Editing a minibinder against phosphopantetheine adenylyltransferase

A phenylalanine juts from a helix of actinomycete phosphopantetheine adenylyltransferase, its greasy ring surrounded by lysines and arginines. Here an 84-residue minibinder is edited against that surface. Every structure and every effect on binding is computed, not measured.

The target sequence: MADVITRAQTRDLFLAKLRFATHQRHKRSEIVEGPYGPECAWVAYEAERMLALVNEIREKRGLEPATLEQVRRIEQSAAGHSDYPDKYALRCAFLALGEED

The starting binder: SSSLLSRSDRIKAVAIGYEALYRQAKNPNNKEARKQIVEDAVEKARKRGVPEELIAKLRKILEEAVKLDPDKYDKIAEEVEKLQ

In silico complex, binder last:
Amino acid sequence: MADVITRAQTRDLFLAKLRFATHQRHKRSEIVEGPYGPECAWVAYEAERMLALVNEIREKRGLEPATLEQVRRIEQSAAGHSDYPDKYALRCAFLALGEED
Amino acid sequence: SSSLLSRSDRIKAVAIGYEALYRQAKNPNNKEARKQIVEDAVEKARKRGVPEELIAKLRKILEEAVKLDPDKYDKIAEEVEKLQ
């Protein structure tokens, strides 16, 4: 019988990983060359790290990989909210679960 | 006790571990607070029913983190991931 991992457990793990990774990246911020010129390494690195986390989960669930564009749209959408880190993380967790409506 | 560890128990331990590392990283110059964060994480894991075998591994990892500069926590996070 396969172990059951709940939606809440997946969300909690994803949020915990995100908060840690974001904190570590923020402390190490530097300017790097991006596709549109110089940009903060934190921003570029965060989106790619987030995508890797999302796709780690999607692969285990048998889903096709999400794209960097999808993650960047979620990040951009969440940036307009007062609870930005939680909004960003929550929507990325749903992307990882394949439960987008 | 069973020696079999479920994926659910492992996921709980990993999530608690990452949260504790985050909390320790926010307190880089306060070793007392970081030690208390270890105890808080252990108690949280115990209250959530995490098996004592996993709690012992989690405690060891988080106590190691107390001794390290948080700038080195990426390597410790790899050990938290191995609890899965």

The binder's first and fourth helices meet that phenylalanine, F20. Each trial edits the parent sequence, meaning the best design so far.

Binder L21 and A77 both rest against target F20. Is L to V at position 21, with A to P at position 77, likely to improve, impair or maintain binding? It likely impairs it severely. The binder can no longer be placed reliably. Proline may disrupt the fourth helix, though either edit could be responsible.

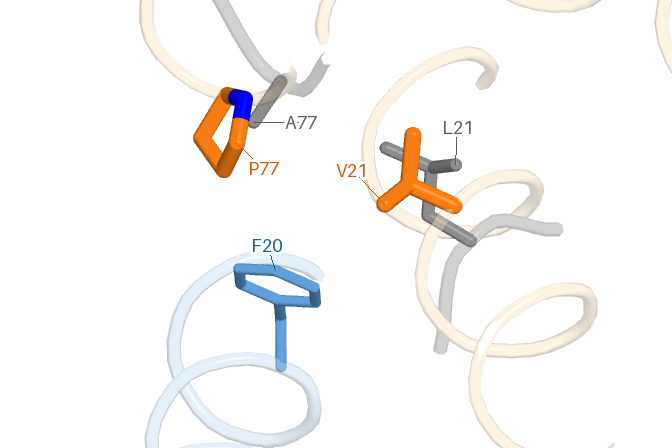
L to V at position 21 and A to P at position 77 beside target F20, with old side chains gray, new ones orange and target residues blue. In every panel, a dashed line is a polar contact in that particular model; the description keeps to bonds found in a majority of the models.

Binder Y18 lies against target A16, K17 and F20, while binder E81 forms a salt bridge with K17. Is Y to R at position 18, with E to R at position 81, an improvement or a regression? A large predicted regression, leaving no dependable binding geometry. Both arginines plausibly repel target K17.

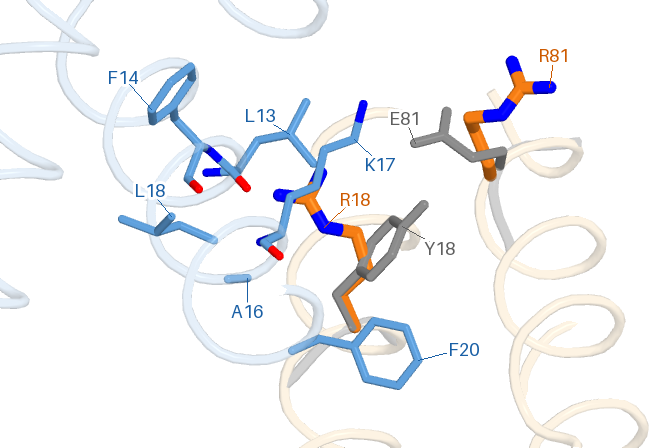
Y to R at position 18 and E to R at position 81 near target A16, K17 and F20.

How does Y to R at position 18 rate alone, replacing that same ring: helpful, harmful or neutral? Very harmful, the prediction says. Placement is again uncertain, suggesting that this largely nonpolar patch beside a lysine resists positive charge.

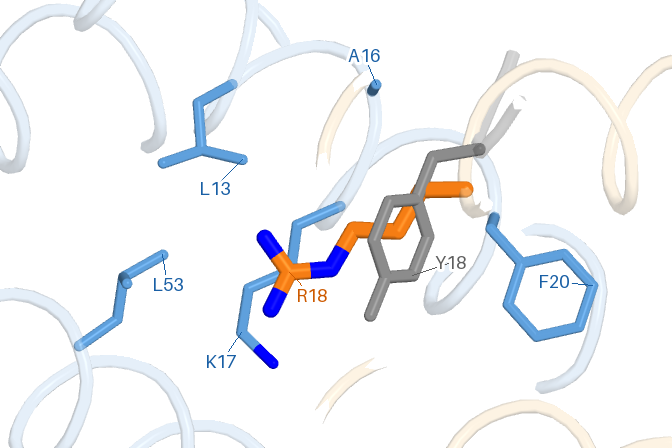
Y to R at position 18 near target A16, K17 and F20.

Binder D74, on the fourth helix, pairs with target R28. Should D to E at position 74 improve, impair or maintain binding? It likely maintains it, and the parent sequence stays. The salt bridge survives, so either acid seems long enough.

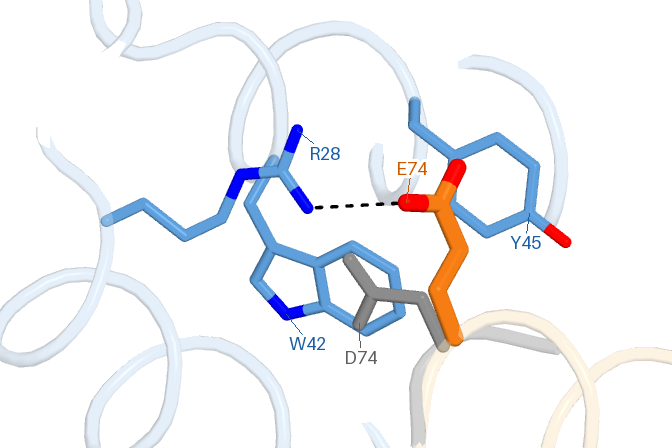
D to E at position 74 near target R28, W42 and Y45.

In the binder's opening loop, L5 has no lasting contact and S6 grazes target D3. Is L to Y at position 5, with S to Y at position 6, a step forward or back? Forward in predicted binding, and both edits are kept. Binder Y5 stays free, while Y6 brushes target D3 and K60. The binder shifts: its S8 trades a hydrogen bond with target Q9 for one with D3, and its I11 meets target I5. That reseating may explain the gain.

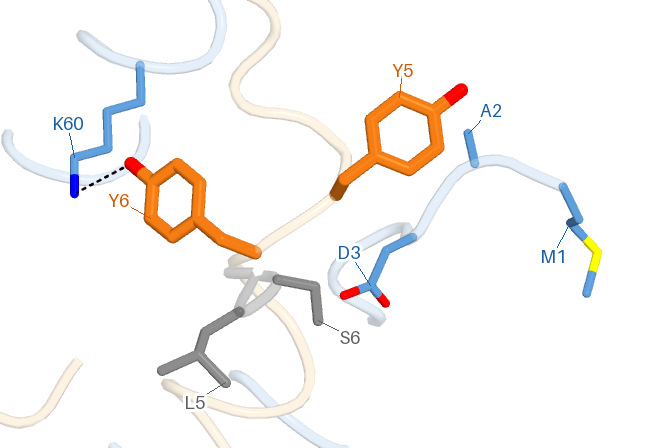
L to Y at position 5 and S to Y at position 6 near target D3 and K60.

Binder S8 now hydrogen-bonds to target D3, Y18 covers its usual patch, and the backbone of loop residue P70 bonds to target Q24. Do S to T at position 8, Y to K at position 18 and P to S at position 70 help, hurt or change nothing? They hurt predicted binding badly, and no convincing complex emerges. The positive charge at 18 is a suspect, though not isolated here.

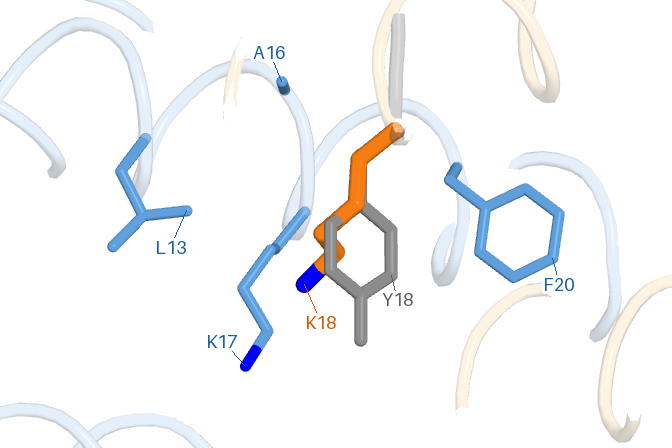
Y to K at position 18 near target A16, K17 and F20.

Binder R7 leans on target I5, and binder Y18 on target A16, K17 and F20. Would R to L at position 7, with Y to R at position 18, strengthen, weaken or preserve binding? It likely weakens it greatly. The binder finds no clear seat, as with arginine at 18 alone.

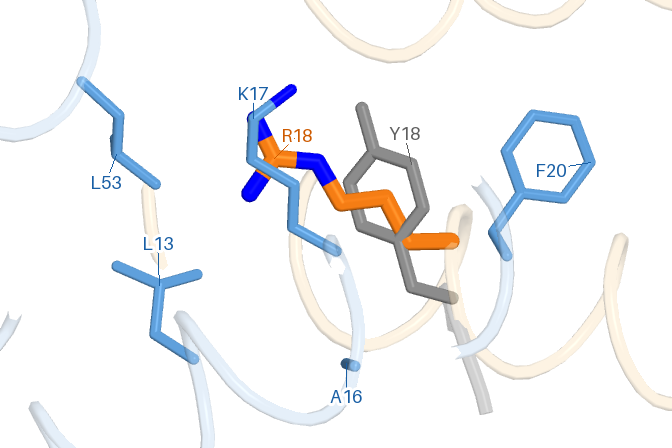
Y to R at position 18 among target L13, A16, K17 and F20.

Q84, at the binder's tail, has no regular partner. Is Q to L at position 84 an improvement or a regression? A large predicted improvement, which joins the parent sequence. The leucine settles against target E56, probably using the carbon stretch of that side chain. Farther away, binder D71 gains a hydrogen bond to target H26, and binder D74 a salt bridge to target K27.

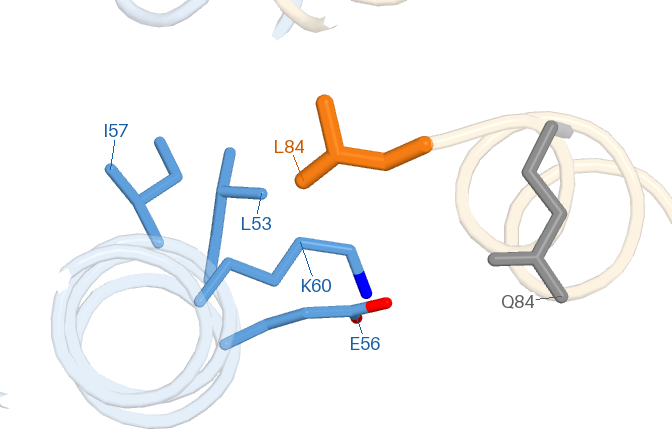
Q to L at position 84 near target L53, E56, I57 and K60.

Binder Y18 now also hydrogen-bonds to target K17, and binder K26 skims target H23. Binder E81 pairs with target K17 and touches L53, close to the like-charged E56. How do Y to L at position 18, K to L at position 26 and E to I at position 81 rate together? They hurt predicted binding. Binder L18 misses target F20, L26 still only skims, and I81 cannot form the salt bridge. Binder R7, D71 and L84 lose contacts too, so the cost may be shared.

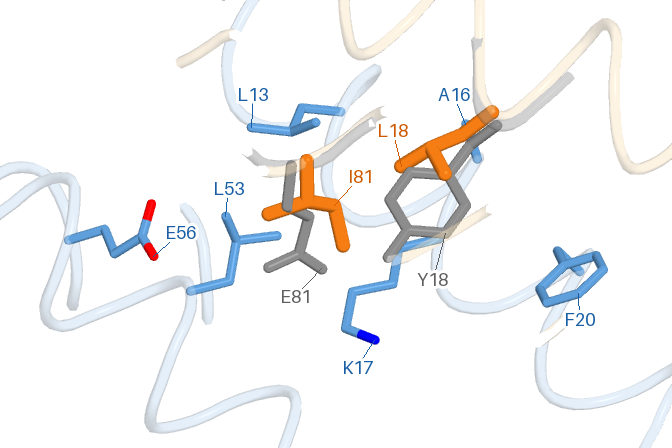
Y to L at position 18 and E to I at position 81 near target K17, F20 and L53.

Binder I11 nestles against target Q9 and L13, and binder L84 against target E56. Will I to H at position 11, with L to W at position 84, improve, impair or maintain binding? It likely impairs it sharply. The histidine touches target L13 and I57, the tryptophan retains E56, and binder E81 gains a salt bridge to target R49. These contacts don't explain the drop, though burying a polar histidine could be costly.

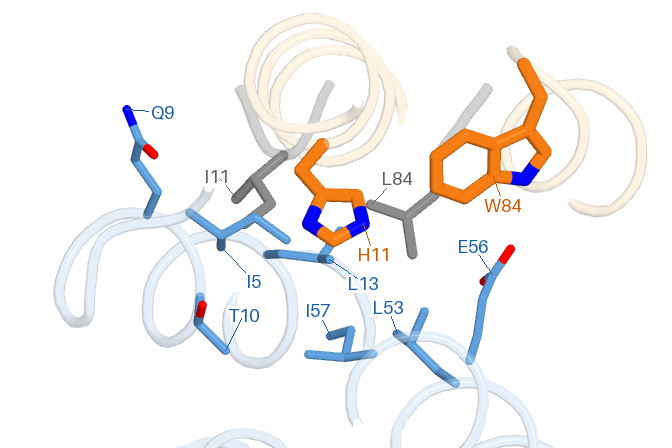
I to H at position 11 and L to W at position 84 near target L13, E56 and I57.

Binder Y18 still spans target A16, K17 and F20. Is Y to K at position 18, by itself, an advance or a setback? A major predicted setback, with no trustworthy placement. Lysine behaves like arginine, strengthening the case against positive charge here.

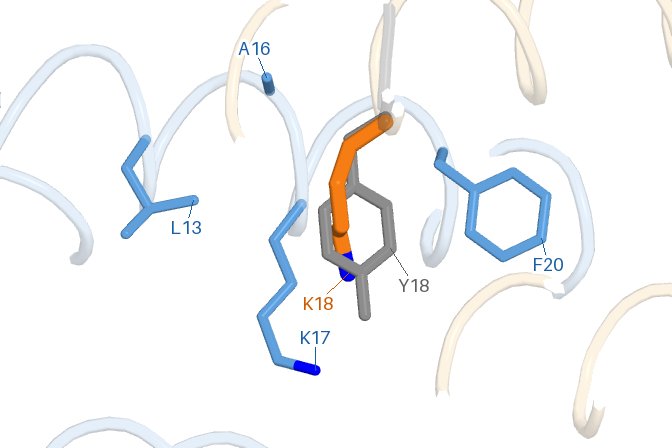
Y to K at position 18 among target L13, A16, K17 and F20.

Binder R7, at the start of the first helix, now touches target K60, while L4 in the loop and G17 in the helix lack steady partners. Do L to S at position 4, R to P at position 7 and G to A at position 17 help, hurt or neither? They help predicted binding, and all are carried forward. Of these, only proline holds contact, against target I5 and K60. Binder E81 adds a salt bridge to target R49, and binder L84 adds packing and a backbone hydrogen bond to K60, though binder Y18 loses its hydrogen bond. Removing a positive charge near K60 may help, as may alanine steadying the helix.

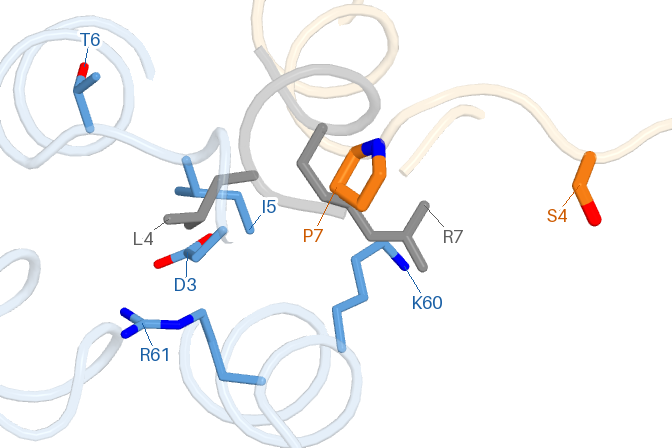
R to P at position 7 and L to S at position 4 near target I5 and K60.

Binder A15 touches target L13, a helical turn from where binder Y18 meets target F20. Should A to R at position 15, with Y to I at position 18, raise, lower or maintain affinity? It likely maintains it, so neither is adopted. Isoleucine keeps target A16 and K17 but loses F20, while arginine forms a salt bridge with target D12. Binder A77 and E78 gain contacts as D74 and L84 shed some, so gains may offset losses.

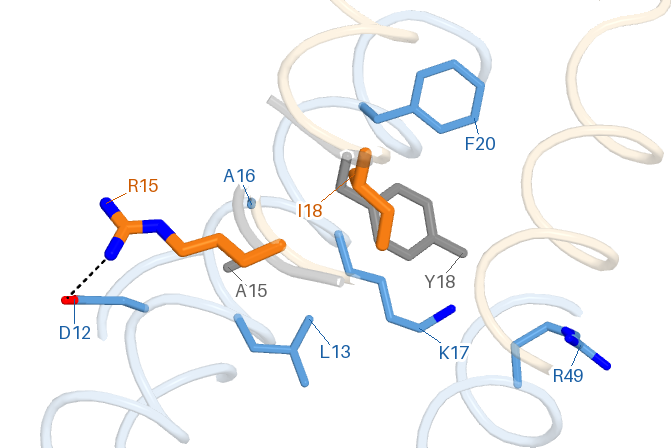
A to R at position 15 and Y to I at position 18 near target D12, L13 and F20.

Binder Y22 lies across target R19, F20 and H23. Is Y to F at position 22 an improvement or a regression? Neither: predicted binding is on par, and tyrosine stays. The ring keeps its neighbors, so the hydroxyl looks dispensable, although binder D71 loses its bond to target H26.

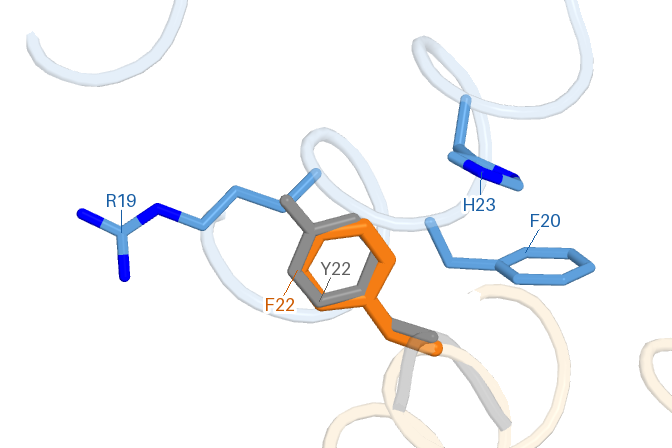
Y to F at position 22 beside target R19, F20 and H23.

Binder Y73 presses on target F20, and binder E78 just reaches target R49. How do Y to H at position 73 and E to D at position 78 rate? Neutral in the prediction, and they are not kept. Histidine holds the F20 contact and aspartate pairs with R49, while binder D71 lets go of target H26. The changes may roughly cancel.

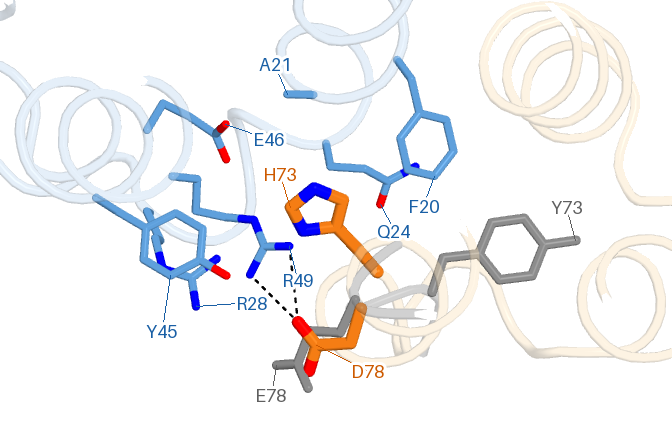
Y to H at position 73 and E to D at position 78 near target F20 and R49.

Binder K26 lightly touches target H23, and binder D74 pairs with target K27 and R28. Would K to H at position 26, with D to S at position 74, improve, impair or maintain binding? It likely impairs it. Histidine settles against H23, but serine holds nothing, and binder P70 and D71 lose their hydrogen bonds to target Q24 and H26. The acid probably anchors that neighboring loop.

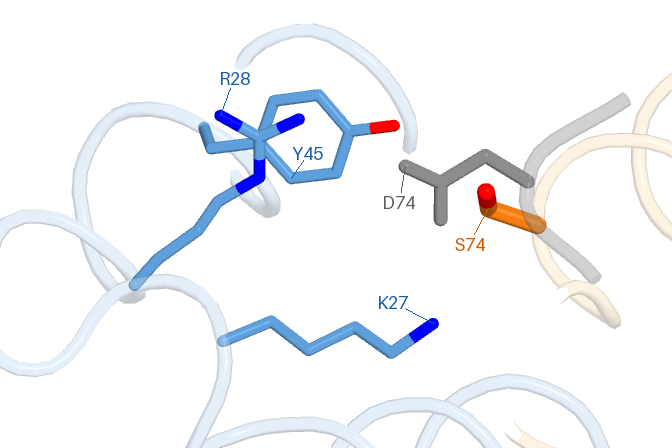
D to S at position 74 near target K27, R28 and Y45.

The best design carries S4, Y5, Y6, P7, A17 and L84. It is predicted to bind far better than the start, with a confidently modelled interface.

Its sequence: SSSSYYPSDRIKAVAIAYEALYRQAKNPNNKEARKQIVEDAVEKARKRGVPEELIAKLRKILEEAVKLDPDKYDKIAEEVEKLL

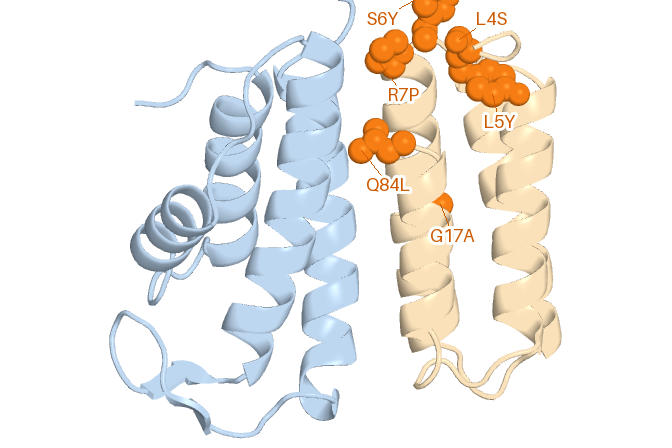
The final complex, with the target pale blue, the binder pale orange and side chains that differ from the start as orange spheres.

The predictions favor a nonpolar face on the binder's first helix, with I11, V14 and A15 over target L13. Binder Y18, L21 and Y22, joined by Y73, surround target F20. Phenylalanine serves equally at 22, while isoleucine at 18 and histidine at 73 are each tolerated alongside another edit.

Around that core, they favor acids at binder 74, facing target K27 and R28, and at binder 81, facing target K17 and R49. Leucine at 84, against target E56 and K60, is the clearest single gain, and the edits near the binder's start are favored as groups. Above all, they argue against arginine or lysine at 18. Combined edits also suggest caution about removing those acids, pairing histidine at 11 with tryptophan at 84, or putting proline inside the fourth helix.